# A nanobody against a Prochlorococcus acyltransferase

The target is a phospholipid/glycerol acyltransferase from Prochlorococcus.

Target sequence: MPLLHREKKICLGVDPFWSRLAMVATQDIALNNFFRRRIVIGGENLPLSGSVVLAPTHRSRWDALMLTMAAGRRITNRDCRYMVTRSEMRGVQGWFLNRLGCFPIDQGRPSLTTLRYAVDLLISSQQLVVFPEGKINRLGEPVKLKKGLIRLAQLASNKGLEIKIVPVGLAYSDVIPKFYGSASICFSKPIIISRDFKQPTNDFNIELSKSMRSAEQSALLAVGRR

Starting nanobody, numbered sequentially rather than by an antibody scheme: EVQLQASGGGLVQAGGSLRLSCAASGSTSNILSMAWYRQSPGKERELVAKSSGKGIYYADSVKGRFTISNDAAKNTVDLQMNSLKPEDTAVYYCNALYYRRIGGDRIFFLVWGQGTQVTVSS

This is the structural model for those sequences.
Amino acid sequence: MPLLHREKKICLGVDPFWSRLAMVATQDIALNNFFRRRIVIGGENLPLSGSVVLAPTHRSRWDALMLTMAAGRRITNRDCRYMVTRSEMRGVQGWFLNRLGCFPIDQGRPSLTTLRYAVDLLISSQQLVVFPEGKINRLGEPVKLKKGLIRLAQLASNKGLEIKIVPVGLAYSDVIPKFYGSASICFSKPIIISRDFKQPTNDFNIELSKSMRSAEQSALLAVGRR
Amino acid sequence: EVQLQASGGGLVQAGGSLRLSCAASGSTSNILSMAWYRQSPGKERELVAKSSGKGIYYADSVKGRFTISNDAAKNTVDLQMNSLKPEDTAVYYCNALYYRRIGGDRIFFLVWGQGTQVTVSS
């Protein structure tokens, strides 16, 4: 089983016991008690099956919890497998992330081993999350996409796999989320990456950035921000 | 989950009337509001009318001409459009705000129906 072999080298996979505890701690306790309202927009755009990559804007540390709420096991029967920076995989947070099946990626220079593991997950109809900006962008800077996602798409296409990339926008009633504030998440129409994907990198980045920005604007409107 | 089906659009002469209908299906007991929006080419989608537990809202451009009505038993919201003007030409969308209890929590969902074209000829 090639997936099991590579999984041991990269991460622990989804632990049945700790993943249940993490869902309660993050969703029922932390997320629920911090935000007054949590709003989901465009949930019909979220595929329930097949090879899916969620490509959200990154505006807050709450983004992953919001995405897990709206697209995780309770909604899609699939966990969100986060591809995060190596520094985020350390300490107590790293201990939890490892047991939730998250794994590190250097989006500037993604390793072939990590990309192959990600493709194996997609072949197994898993749901991946890549934050294409590579960092939290609080200052309203233009969306700048790192290479991790396009290289994953290219490798998946080269292996004959069709994938759906779902642009996602996240927004909060305040730039820095405040206690009892509101949070929203919007899913845009998926971008289909065919088995013979030959789209130029610039054209793909423009389409994805535009869709991510549009989703973010819908999310901002839902929480009363522009 | 809630799904919306919008209907009733079409072509009408200025001064005429149309009635749009939006039917909600699925888990409709938790719907908090339903609303109609419209979008003309090159313009942003704008709120036209909204029905909620807090009351009814109309955009200034349609007050007195449009009436929103709610049938709670059928989970429909209708938009009666009278005295139509060419500037009312747009694609009309309904939406609904509802909640689901997931893990004991209320999570709010905003769902959109497909658009229905309204064309008012002069």

All structures and binding effects described here are computed, and none has been measured at the bench.

Mutant 1. The binder is altered by F109L, and its predicted grip on the target loosens. In the parent sequence, F109 of the CDR3 loop rests against the target's V40. Leucine keeps the hydrophobic character, but the mutant yields no reliable model of the complex, so the loss cannot be traced to a particular contact. We keep F109.

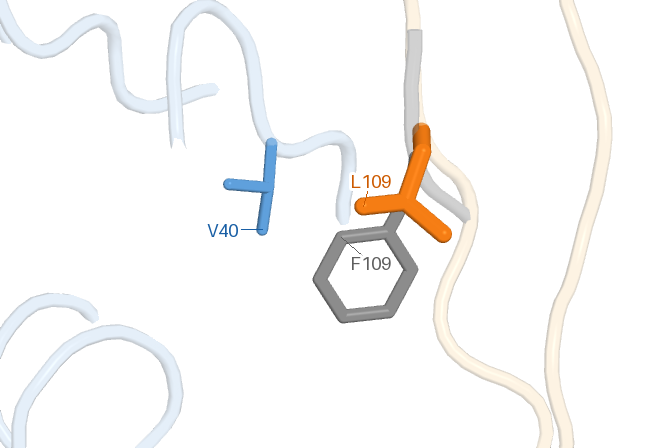
F109L near target V40, with the old side chain gray, the new one orange and target residues blue. The close-ups each come from a single predicted structure, whose polar contacts are dashed; the text goes by what most predictions agree on, which may be fewer bonds.

Mutant 2. Binding is evaluated for L110Y, which hurts it badly in the prediction. Binder L110 pairs its backbone with target V40 and packs against I41. Tyrosine may be too bulky here, though that is a guess, since the mutant cannot be placed on the target with confidence. Leucine stays.

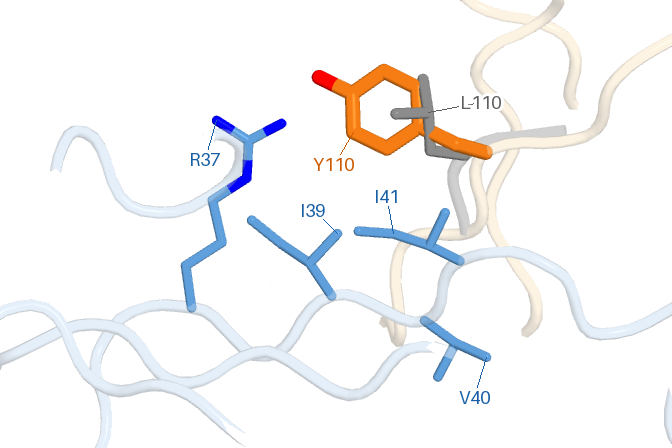
L110Y with target R37, I39, V40 and I41.

Mutant 3. With G104F and F109Y, the binder is expected to bind more readily. G104 had no consistent contact, whereas F104 lies against target D28; Y109 retains the packing on V40. Elsewhere, binder Y37 and W112 reach target L221, binder E44 forms a salt bridge with R226, and binder D105 loses its hydrogen bond to N32. The added surface at 104 plausibly helps, but we cannot divide the credit. Both substitutions enter the parent sequence.

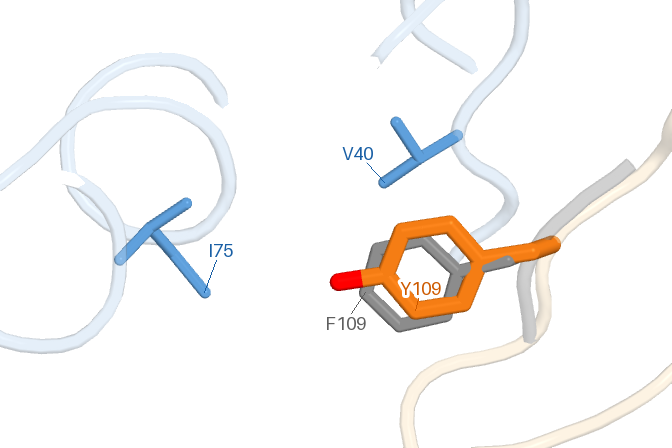
F109Y, one substitution of the pair, with target V40 and I75.

Mutant 4. Under D105N, the modelled interface becomes stronger. The aspartate packed on target N32 and made a salt bridge with R38. Asparagine still touches both, hydrogen-bonds to R38 and adds a hydrogen bond to the backbone of Q27. Binder F104 gains a backbone hydrogen bond to D28, while the outlying contacts with L221 and R226 disappear. An amide can donate as well as accept hydrogen bonds, which probably suits this spot between a helix and a strand. N105 is carried forward.

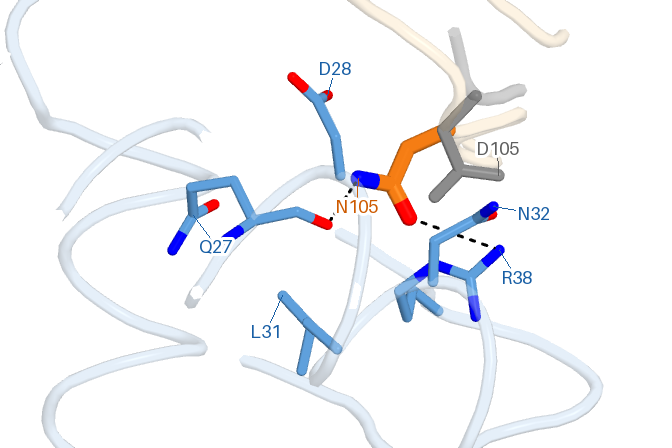
D105N among target Q27, D28, L31, N32 and R38.

Mutant 5. Carrying I102M and I107N, the binder is predicted to attach less firmly. I102 lay across target R74 and I75, but methionine touches only I75. N107 still meets target M69, now offering a polar group to a hydrophobic partner, and binder F104 comes away from D28. Either substitution could be responsible, and neither is kept.

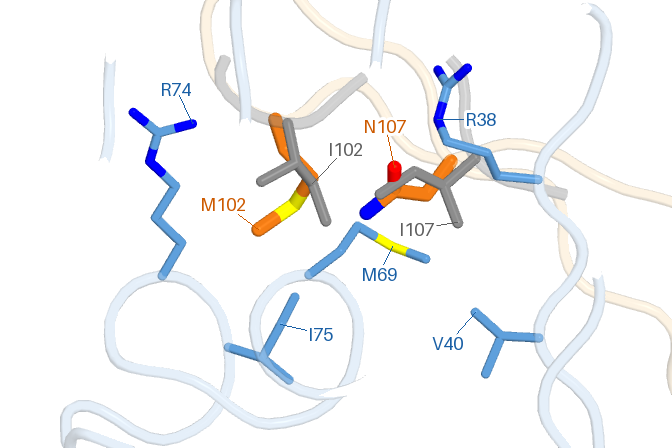
I102M and I107N with target R38, V40, M69, R74 and I75.

Mutant 6. The substitution R106K leaves the computed grip about as it was. Arginine and lysine alike only graze target R38, so the exchange probably has little to disturb. The salt bridge from binder E44 to target R226 returns without evident benefit, and the parent sequence stands.

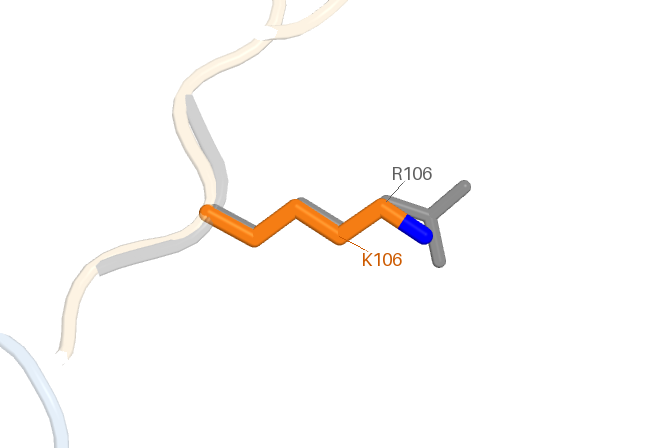
R106K, with no target residue near enough to be drawn.

Mutant 7. When we evaluate N105W, predicted binding suffers. Tryptophan packs on target N32 but gives up the hydrogen bonds to Q27 and R38, and binder F104 loses its backbone bond to D28. New packing by binder L110 on A222 and W112 on L221 apparently cannot make up for that polar network. We retain N105.

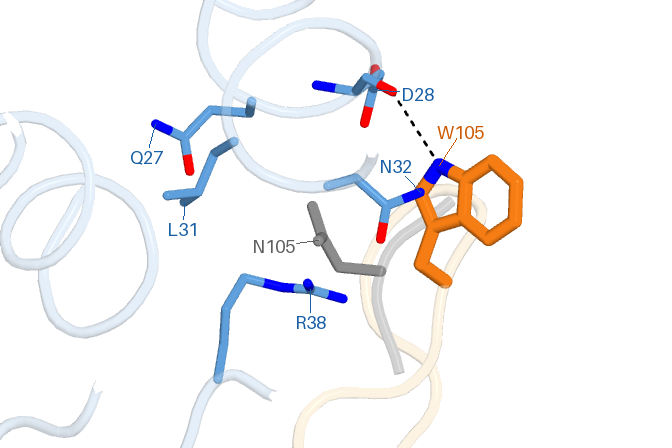
N105W among target Q27, D28, L31, N32 and R38.

Mutant 8. With N105E, the binder is expected to bind much as before. Glutamate replaces the asparagine's hydrogen bonds with a salt bridge to target R38 and packs on Q27 and N32, while binder F104 gains a backbone hydrogen bond to N32. Negative charge is therefore tolerated, perhaps because glutamate reaches Q27 where the shorter aspartate did not. With no clear gain, N105 stays.

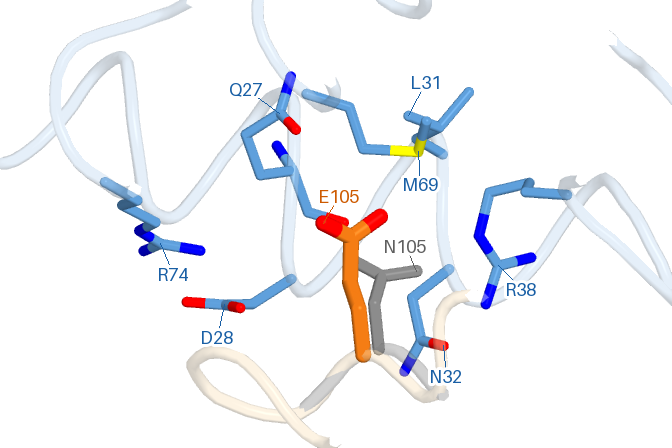
N105E with target Q27, D28, L31, N32, R38, M69 and R74.

Mutant 9. Under F108Y, the modelled interface is neither stronger nor weaker. Either ring lies on target R37 and I39, and the backbone hydrogen bonds to R38 and V40 persist, pairing CDR3 with the target's strand. The added hydroxyl finds no partner, which would explain the indifference. The substitution is not adopted.

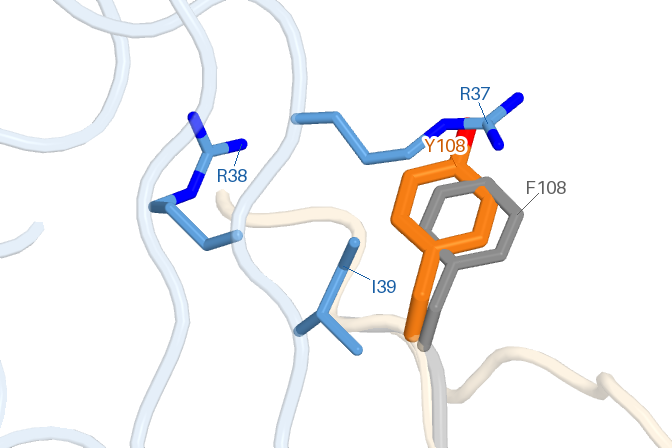
F108Y beside target R37, R38 and I39.

Mutant 10. Carrying F104L and Y109D, the binder attaches far less firmly in the prediction, and in a different pose. Position 104 leaves target D28 and merely brushes the target's V40 and E44. Position 109 abandons V40 for packing and a salt bridge with R37. A carboxylate is a poor match for valine and may favor the rearrangement, but the ring at 104 is removed at the same time. Both are discarded.

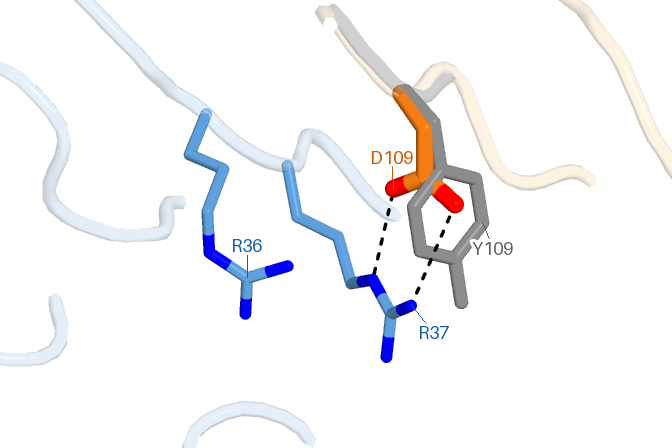
Y109D near target R36 and R37, with the old binder laid onto the new pose.

Mutant 11. The binder is altered by I102D and F104Q, which loosens its computed grip. D102 hardly reaches target R74, forming no salt bridge, and loses I75; Q104 has no stable contact in place of those with D28. Binder N105 picks up a hydrogen bond to D28, and the outlying contacts with L221 and R226 return, but these seem a poor trade for two packed hydrophobic side chains. The parent sequence is unchanged.

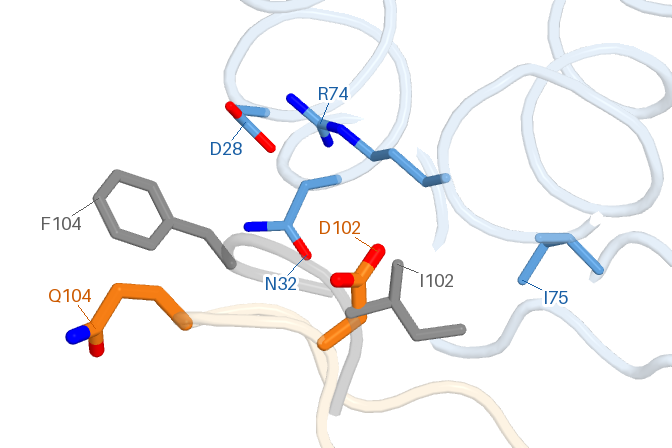
I102D and F104Q with target D28, N32, R74 and I75.

Mutant 12. We evaluate Y109I with V111H, and the pair neither helps nor hurts predicted binding appreciably. Isoleucine only skims target V40, where tyrosine packed, and H111 loses the valine's marginal contact with the target's E44. A ring at 109 is thus dispensable in this combination, although the contacts do not explain why leucine fared poorly there earlier. Neither is carried forward.

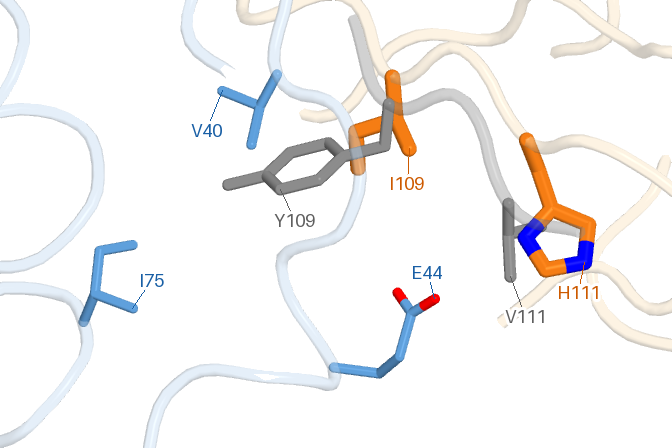
Y109I and V111H with target V40, E44 and I75.

Mutant 13. With I102L and L110F, the binder is expected to bind less readily. L102 keeps target R74 but loses I75. F110 preserves the backbone pairing with V40 and extends its packing from I41 to I39 and A222, and binder Y37 reaches L221. Binder F104, however, lets go of D28. Gains at one end of the loop may come at the other's expense, though we cannot say through which substitution. We keep neither.

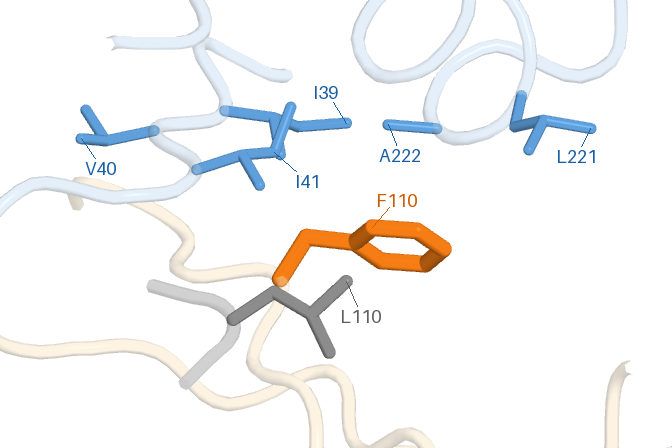
L110F, one substitution of the pair, with target I39, V40, I41, L221 and A222.

Mutant 14. Under I102E and N105Y, the modelled interface becomes much weaker and the pose shifts. E102 makes no lasting contact, forfeiting target R74 and I75. Y105 packs on D28 and N32 and hydrogen-bonds to R74, but the bonds to Q27 and R38 are gone, as is binder F104's hold on D28. Disturbing neighboring anchors together probably accounts for the size of the loss. Both are dropped.

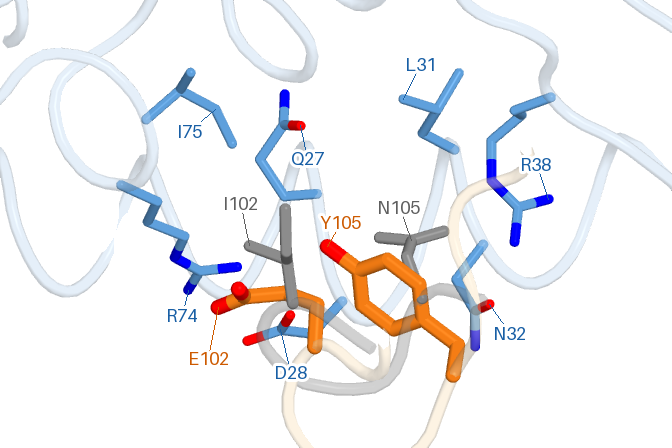
N105Y and I102E with target Q27, D28, L31, N32, R38, R74 and I75.

Mutant 15. Carrying N105R, the binder is predicted to attach less firmly. Arginine keeps the packing on target N32 and forms a salt bridge with D28, but it brings positive charge close to R74 and no longer bonds to Q27 or R38. Binder F104 loses its backbone bond to D28, while binder E44 regains R226. Repulsion and lost hydrogen bonds likely outweigh the new ion pairs, and N105 remains.

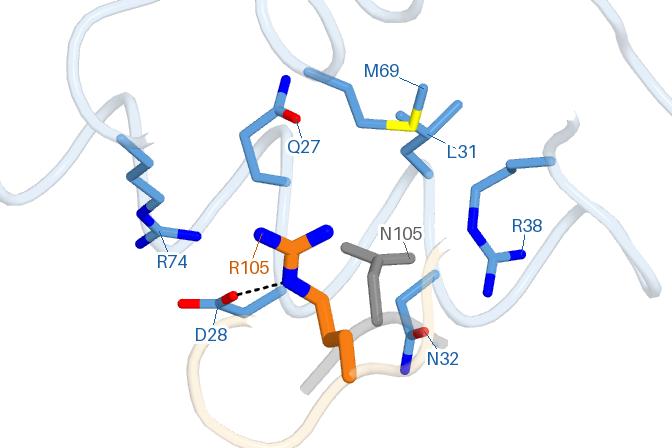
N105R with target Q27, D28, L31, N32, R38, M69 and R74.

Mutant 16. The substitution F108E tightens the computed grip greatly. Where phenylalanine simply lay against target R37, glutamate forms a salt bridge with it, while preserving the packing on I39 and the backbone hydrogen bonds to R38 and V40. The strand pairing presumably holds the carboxylate beside the arginine, supplying a charge match that neither aromatic side chain could offer. E108 joins the parent sequence.

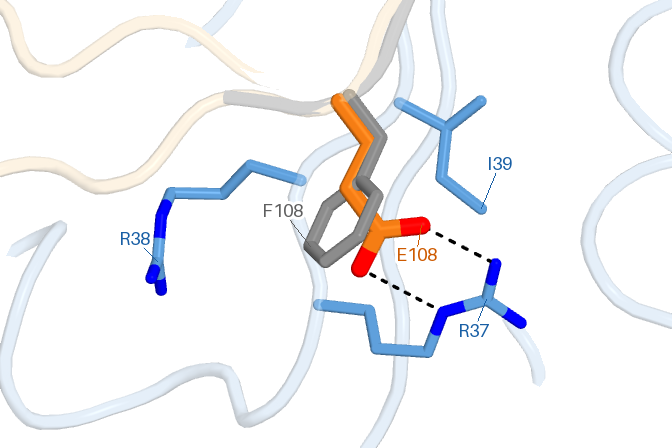
F108E beside target R37, R38 and I39.

Mutant 17. Binding is evaluated for L97E, which hurts it in the prediction. Binder L97 only just touches target R37, and glutamate makes no steady contact at all, so an acid in the vicinity of an arginine does not guarantee a salt bridge. So small a change in contacts does not readily explain the loss. We keep L97.

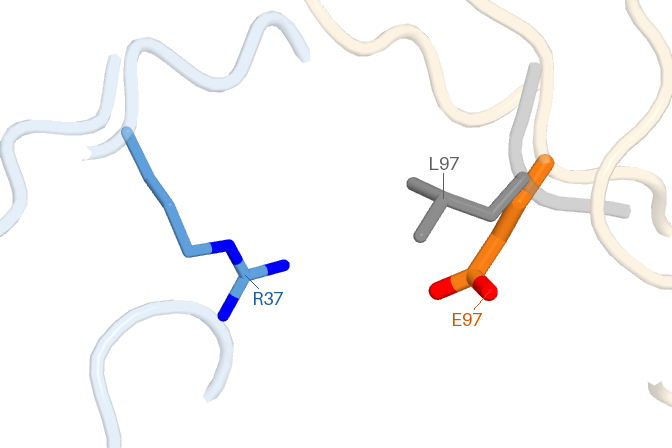
L97E near target R37.

The best design is mutant 16, which carries G104F, D105N, F108E and F109Y. It has a confidently modelled interface and is predicted to bind far better than the starting nanobody.

Final sequence: EVQLQASGGGLVQAGGSLRLSCAASGSTSNILSMAWYRQSPGKERELVAKSSGKGIYYADSVKGRFTISNDAAKNTVDLQMNSLKPEDTAVYYCNALYYRRIGFNRIEYLVWGQGTQVTVSS

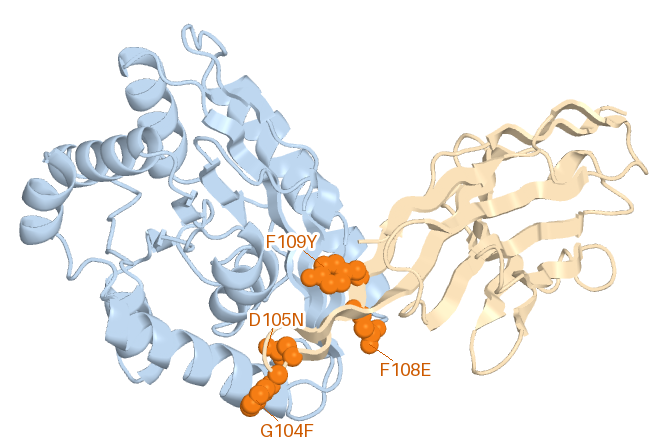
The final complex, with the target pale blue, the binder pale orange and the side chains that differ from the start as orange spheres.

The predictions favor a CDR3 that pairs its backbone with the target's strand at R38 and V40, through binder positions 106, 108 and 110. Along that strand, they favor glutamate at 108 to meet R37, tyrosine at 109 against V40 (isoleucine appears tolerable) and leucine at 110 against I41. At 105 they prefer a modestly sized polar side chain, asparagine or glutamate, that spans target Q27, N32 and R38. F104 on target D28, I102 on R74 and I75, and I107 on M69 complete the interface, although these positions were only changed in pairs.

The models argue against arginine or large rings at 105, aromatics at 110 and acids at 97, 102 or 109, with the caution that several of these were seen only alongside a second substitution. Outlying contacts with target L221 and R226 come and go without tracking predicted binding. Charge appears to pay where it meets a partner while leaving the strand pairing and neighboring hydrogen bonds intact.